A nanobody against a DUF5615 family PIN-like protein

The starting design is a nanobody modelled against a patch of helices, strands and loops on a DUF5615 family PIN-like protein from Hyphomicrobiales.

Target sequence: MRFLVDAQLPTAVARWISSRGHDAVHVSDLHLQDASDSVIWDLALRESAVIVSKDQDFADRRSRVKMGPQVVWIRIRNSRKAALLARLAEIFTEVEESLLAGETIITAR

Starting nanobody: QVQLVESGGGLVQAGGSLRLSCAASGSISSFNAMGWYRQAPGKQRELVAAILSTGLTNYADSVKGRFTLSRDNAKNTVYLQMNSLKPEDTAVYYCNVSGRGDYWGQGTQVTVSS

Modelled complex:
Amino acid sequence: MRFLVDAQLPTAVARWISSRGHDAVHVSDLHLQDASDSVIWDLALRESAVIVSKDQDFADRRSRVKMGPQVVWIRIRNSRKAALLARLAEIFTEVEESLLAGETIITAR
Amino acid sequence: QVQLVESGGGLVQAGGSLRLSCAASGSISSFNAMGWYRQAPGKQRELVAAILSTGLTNYADSVKGRFTLSRDNAKNTVYLQMNSLKPEDTAVYYCNVSGRGDYWGQGTQVTVSS
């Protein structure tokens, strides 16, 4: 799967997702750290990429439209990078299964 | 490992043109940005231009309309056409490939005389 990780998440999240056999990049890798949500949205559509974000805004946008990129909304509590990655490791198989099942918004807690 | 082979730098008079090229060898993700940074003496390295595999291109404001970045995905090569060069364009220009990895060229000097 292809993933586009938003600026509010660490670059390490993109590296970790890629280490699991996916094609994940952080928006800063593409020089898009200051880009508007619309630019990120349009890129995700063009690349058939899943948006991974801490911000509710992408999930809200997805809920208002019939067509758009899938969104993984990270709702893991304020935590250091290592704790965030450890929690992702616990739940990411379920996230992958939900994405493959065609869910449009996946909340990761 | 990815290696970046840069060429095309040099000395040019103001108003002139130069064309830089950078070829990436090795395996890189199809989901990447390729482009150029520059660093003038006493200044921080700054992005000049970057292009995604999709063709989406970002330019620094200072070079918009004068520089054109293009990309050959089959060769993993980018070309920076620099027109209407100004003395403030004088810098070492570094090729960069970013995405799942971050790779840098050795740099090539561009000098624009007035």

Residues are numbered sequentially along each chain, not by an antibody scheme. In the binder's CDR1, Ser29 and Ser30 hydrogen-bond to target Asp23 and Arg2, respectively. Binder Phe31 lies against target Arg2, Val25, Leu30 and Glu47, and binder Ala33 and Leu52 also meet target Leu30. The binder's Tyr37, Leu47 and Ala50 gather around target His31. From CDR3, Ser98 hydrogen-bonds to the backbone of target Asp29, while Arg100 rests on target Asp23.

All structures and binding effects here come from computer prediction, not measurement. Each design changes binder residues in the incumbent, the best design so far.

Design 1 changes Ala33 to Arg, and predicted affinity is far lower. Alanine's methyl group sits against target Leu30, whereas the variant cannot be placed reliably. A long, charged side chain probably fits poorly against that nonpolar neighbour.

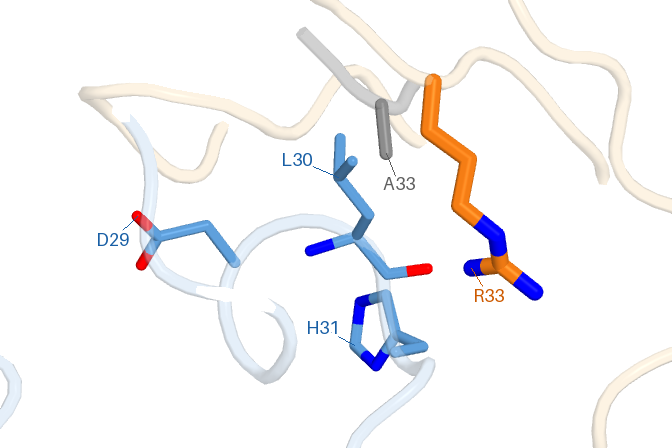
Ala33 to Arg near target Asp29, Leu30 and His31, with the old side chain gray, the new one orange and target residues blue. In every panel, a dashed line is a polar contact in that particular model; some don't hold up in repeat predictions, and the text doesn't count them.

Design 2 combines Phe31 to Leu, Ala33 to Pro and Asn58 to Thr, and comes out far behind in the prediction. No dependable binding arrangement emerges. Leucine offers less surface than the well-connected Phe31 ring, and proline may distort the backbone, but their effects cannot be separated.

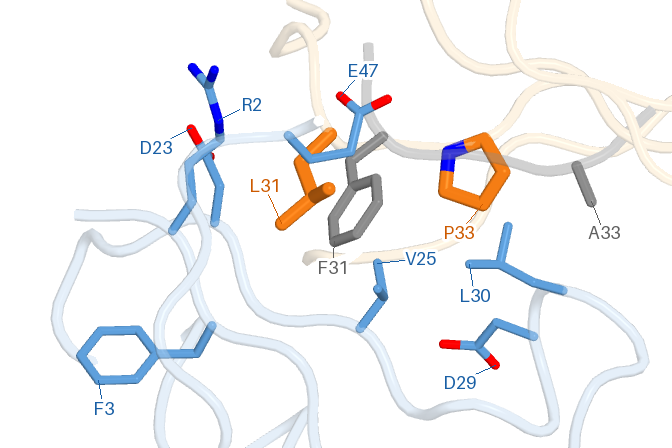
Phe31 to Leu and Ala33 to Pro, with target Arg2, Val25, Leu30 and Glu47.

With Phe31 to Trp, Asn58 to Leu and Ser98 to Arg, design 3 underperforms badly in silico. Its position on the target is uncertain. Tryptophan may crowd phenylalanine's site, and arginine removes the hydroxyl that bonds to target Asp29.

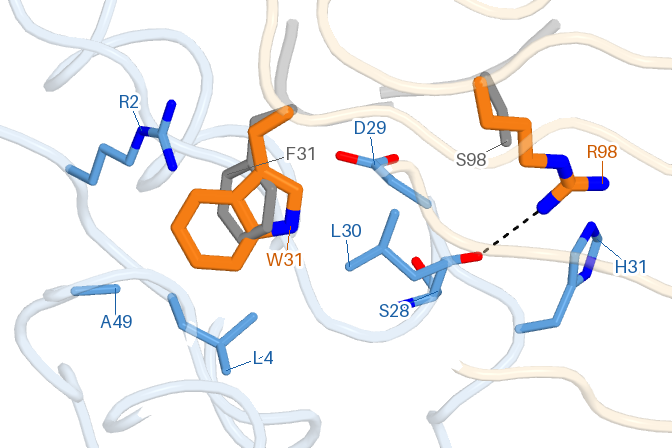
Phe31 to Trp and Ser98 to Arg, with target Arg2, Asp29 and Leu30.

Design 4 changes Asn32 to Asp, Thr54 to Ser and Leu56 to Ile, and finishes about level in the prediction. Ser54 leans on target Arg46, while the other two only graze the target. Binder Ser30 gains a hydrogen bond to target Glu47, and Phe31 trades target Leu30 for Phe3. These peripheral changes seem tolerated, but are not kept.

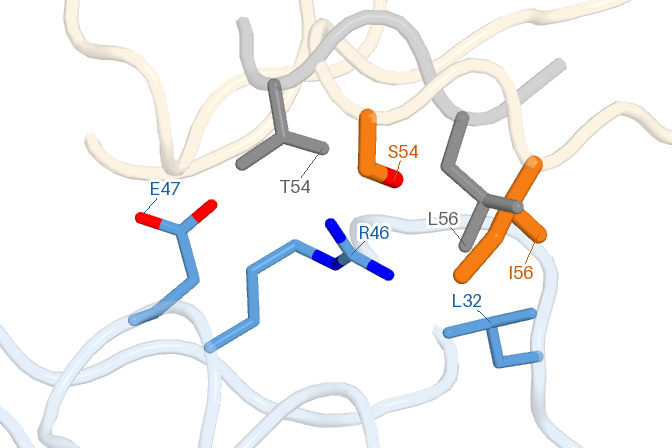
Thr54 to Ser and Leu56 to Ile, with target Leu32, Arg46 and Glu47.

Design 5, carrying Ser29 to His, Gly99 to Arg and Arg100 to His, is expected to be a much weaker binder. The modelled complex is unreliable. Two residues that touch target Asp23 are replaced at once, and arginine may need more room than position 99 offers.

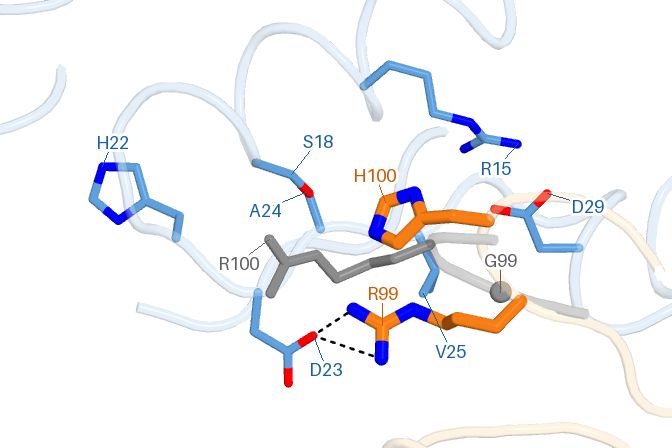
Arg100 to His and Gly99 to Arg, with target Arg15, Asp23 and Val25.

Ala33 to Phe, Ser98 to Phe and Arg100 to Val make design 6, and together are expected to hurt greatly. The original residues touch target Leu30, Asp29 and Asp23, respectively, while the replacements yield no trustworthy placement. Crowding at position 33 and lost polar groups are both plausible causes.

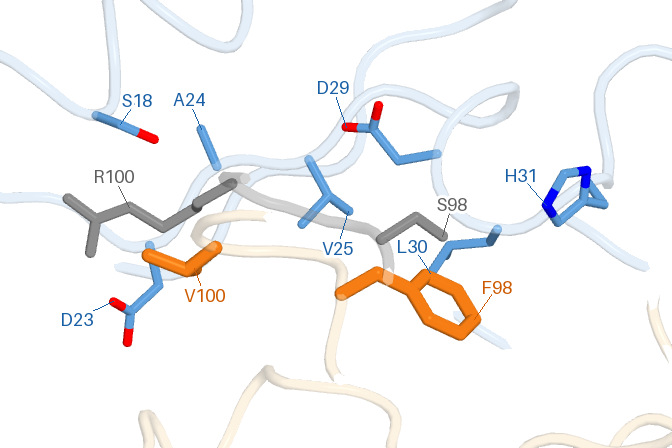
Arg100 to Val and Ser98 to Phe, with target Asp23, Val25 and Asp29.

Design 7 changes Ser29 to Asn, Leu52 to Phe and Asn96 to Asp, and its predicted affinity is much lower. How it would dock is unclear. The changes could disturb the hydrogen bond to target Asp23 or the fit against target Leu30 and Leu43, although Asn96 has no consistent contact to lose.

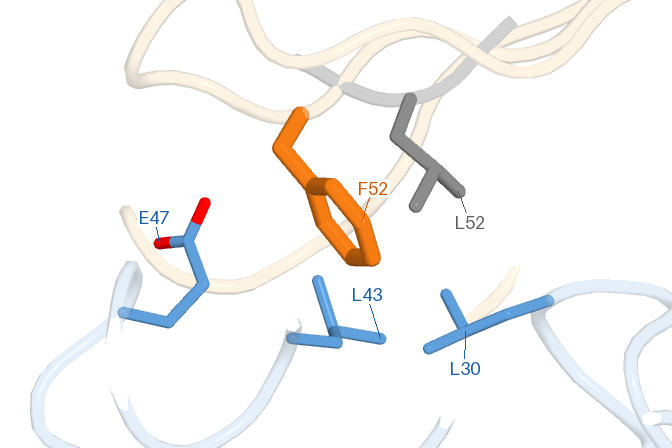
Leu52 to Phe, with target Leu30, Leu43 and Glu47.

Design 8 changes only Phe31 to His and falls far behind in the prediction. Histidine keeps a ring, but a smaller, more polar one, and the binder loses its well-defined placement. This suggests that the site beside target Val25 needs hydrophobic surface as well as a flat shape.

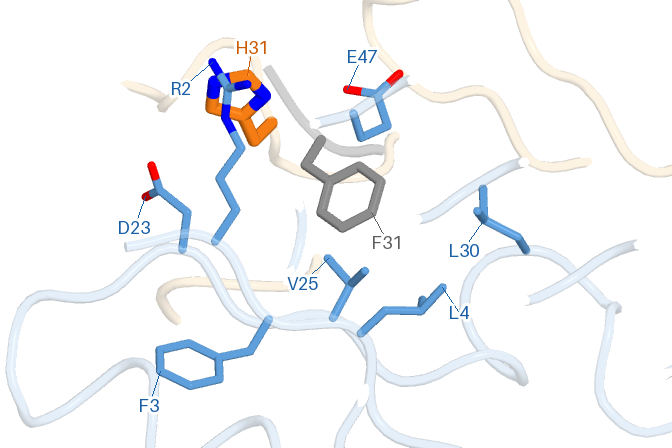
Phe31 to His, with target Arg2, Val25, Leu30 and Glu47.

Ser30 to Leu, in design 9, underperforms in silico, though less severely. Leucine's side chain cannot hydrogen-bond to target Arg2 as serine's does, which may contribute to the uncertain docking. The starting design remains the incumbent.

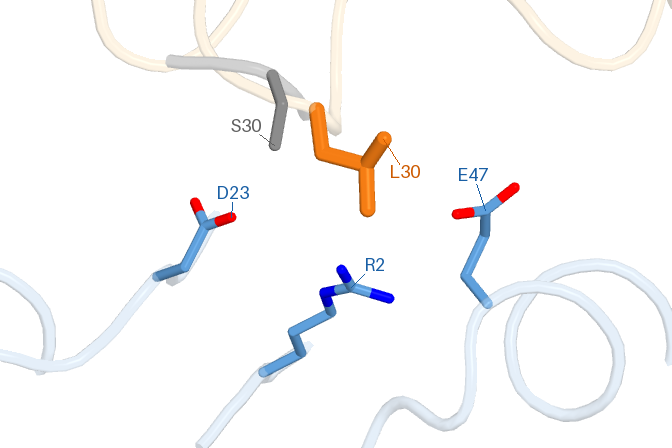
Ser30 to Leu, with target Arg2, Asp23 and Glu47.

Design 10 changes Gly99 to Asn and comes out ahead in the prediction. The asparagine only brushes target Arg15, but the binder shifts. Its Phe31, Ala33 and Ala50 gain contacts with target Asp23, Asp29 and Leu30, respectively, while others disappear, including Ser30's hydrogen bond to target Arg2. This exchange does not clearly explain the gain. Design 10 becomes the incumbent.

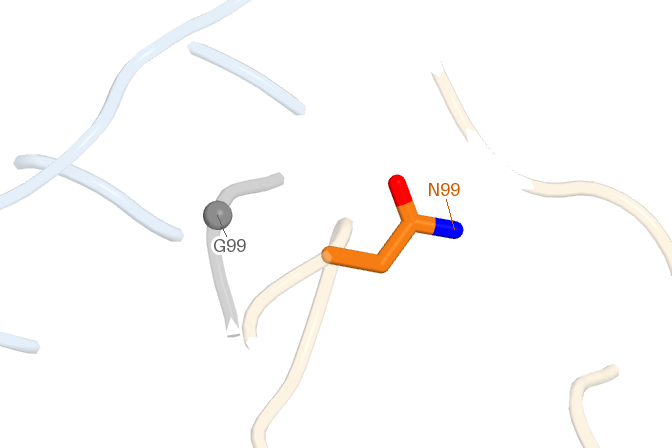
Gly99 to Asn, with the old binder laid onto the new pose and no target residue close enough to draw.

Design 11 introduces Asn32 to Tyr, Ala33 to Leu and Leu52 to Glu, and is expected to bind far more weakly. No convincing complex is found. Binder Leu52 lies against target Leu30 and Glu47, so glutamate there could both spoil nonpolar contact and repel a like charge. Leucine may also be too large for position 33.

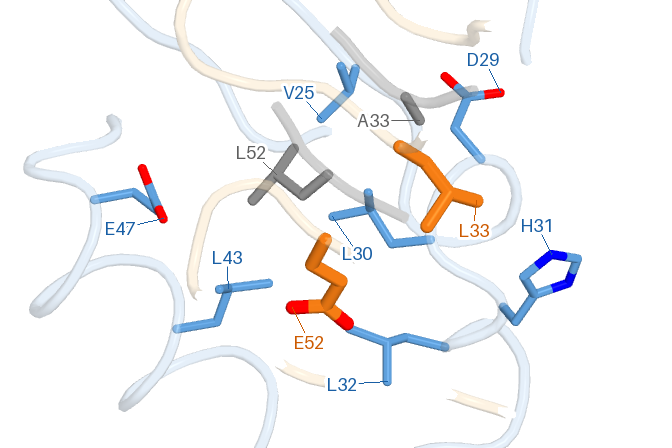
Leu52 to Glu and Ala33 to Leu, with target Asp29, Leu30 and Glu47.

Design 12 introduces Ala33 to Val, Thr54 to Ser and Asn99 to Gly, and predicted affinity is far higher. Valine keeps alanine's contacts with target Asp29 and Leu30 and also reaches target Val25, apparently filling a small nonpolar space. Ser54 preserves threonine's hydrogen bond to target Glu47. The restored Gly99 hydrogen-bonds through its backbone to target Ser18 and Ala24. Binder Ser30 regains its bond to target Arg2, and Arg100 bonds to the backbone of target Gly21 and His22.

This new incumbent differs from the start only by Val33 and Ser54. Valine is a tempting explanation, since Ser54 also appears in the neutral design 4, but no design isolates either change.

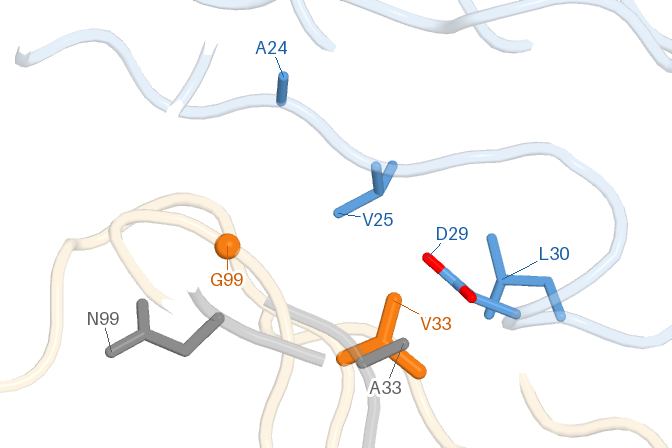
Ala33 to Val and Asn99 to Gly, with target Ala24, Val25, Asp29 and Leu30.

With Phe31 to Leu, Ser54 to Gly and Ser98 to Gly, design 13 trails the incumbent by a wide margin in silico. The binder moves, and its Leu31 misses target Asp23, although Gly54 still bonds to target Glu47 through its backbone. Binder Ser30 replaces Ser29 in bonding to target Asp23, while Val33 loses target Val25 and Asp29. The smaller side chains may loosen the central fit.

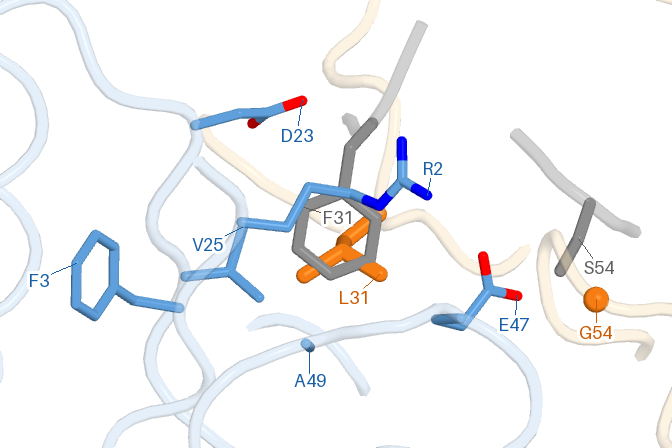
Phe31 to Leu and Ser54 to Gly, with target Arg2, Asp23, Val25 and Glu47.

The single change in design 14, Val33 to Ser, is expected to hurt substantially. Valine touches target Val25, Asp29 and Leu30, whereas the serine variant has no assured position. A small polar group is probably a poor substitute against the two hydrophobic side chains.

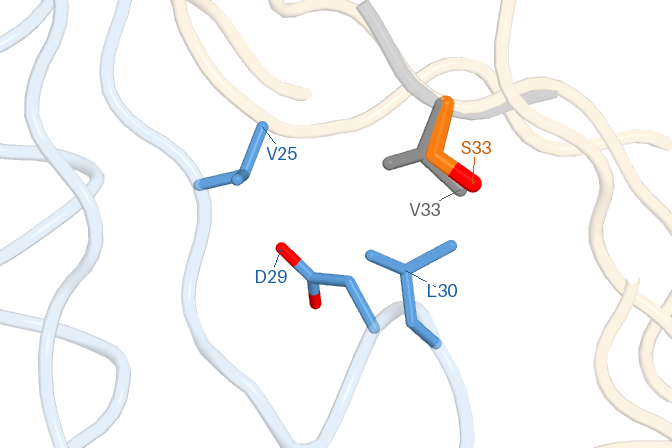
Val33 to Ser, with the variant laid onto the earlier design's pose beside target Val25, Asp29 and Leu30.

Design 15 changes Ser98 to Glu, Arg100 to Trp and Asp102 to Phe, and predicted affinity drops sharply. It gives up two salt bridges, from binder Arg100 to target Asp23 and from binder Asp102 to target Arg15. Those losses, perhaps with repulsion between Glu98 and target Asp29, could explain why its placement is doubtful.

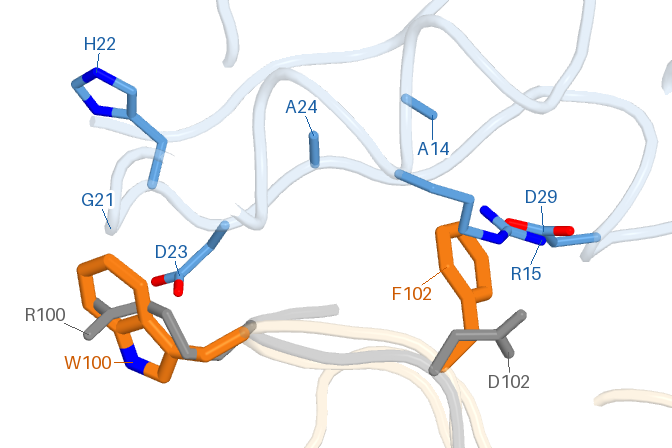
Arg100 to Trp and Asp102 to Phe, with the variant laid onto the earlier design's pose beside target Arg15, Gly21, His22 and Asp23.

Ala50 to Tyr, Tyr59 to Thr and Gly99 to Leu put design 16 far behind in the prediction. Its binding geometry is unresolved. Binder Ala50 sits against target Leu30, and Gly99 brings its backbone close to target Ser18 and Ala24, so added bulk at either could obstruct the fit.

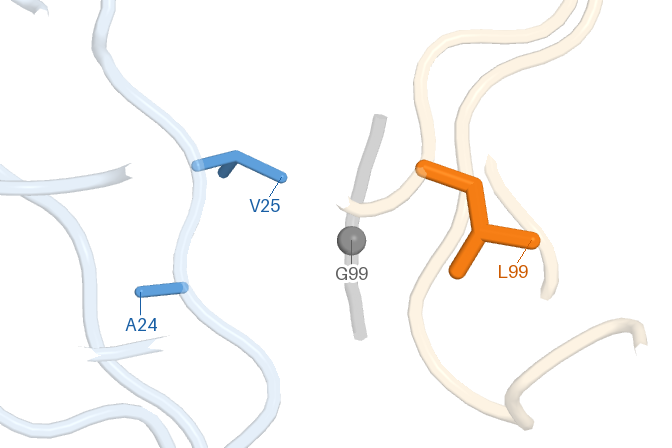
Gly99 to Leu, with target Ala24 and Val25.

Design 17 changes Ser98 to Tyr and outperforms the incumbent in silico. Serine here only skims target Arg15, Val25 and Asp29. Tyrosine lies against target Arg15 and Asp29 and hydrogen-bonds to that arginine, so its ring and hydroxyl seem to span a gap that serine cannot. The change is kept. The similar Phe98 appears among the three changes of design 6, a reminder that a losing combination says little about any one position.

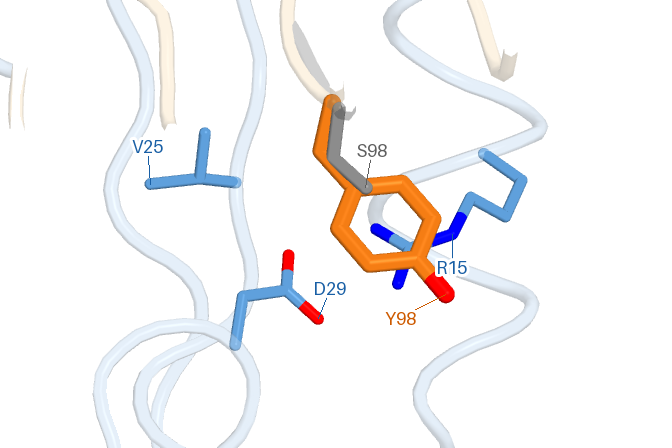
Ser98 to Tyr, with target Arg15, Val25 and Asp29.

Design 17 is the best overall, carrying Ala33 to Val, Thr54 to Ser and Ser98 to Tyr. Its interface is predicted with confidence, and it is expected to be a much stronger binder than the start.

Final nanobody: QVQLVESGGGLVQAGGSLRLSCAASGSISSFNVMGWYRQAPGKQRELVAAILSSGLTNYADSVKGRFTLSRDNAKNTVYLQMNSLKPEDTAVYYCNVYGRGDYWGQGTQVTVSS

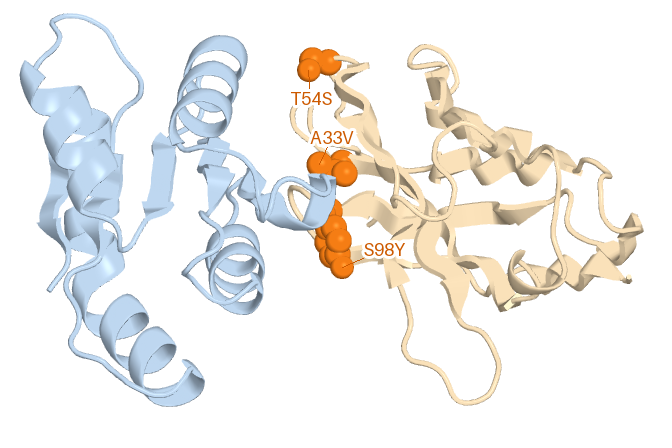
The whole final complex, with the target pale blue, the binder pale orange and side chains that differ from the start as orange spheres.

Against this target, the predictions favor a closely fitted hydrophobic centre over target Val25 and Leu30: phenylalanine at binder position 31, valine at 33, alanine at 50 and leucine at 52. Around it, they favor small hydrogen-bonding residues, with binder Ser29, Ser30 and Ser54 meeting target Asp23, Arg2 and Glu47. In CDR3, the preferred arrangement has Tyr98 and Asp102 against target Arg15, the Gly99 backbone bonded to target Ser18, and positively charged Arg100 paired with target Asp23.

The clearest things to avoid in the binder, each predicted to hurt alone, are histidine at 31, arginine or serine at 33, and leucine at 30. More tentatively, combined changes argue against resizing Phe31, placing large side chains at 33, 50 or 99, putting an acid at 52, or removing the charges at 100 and 102.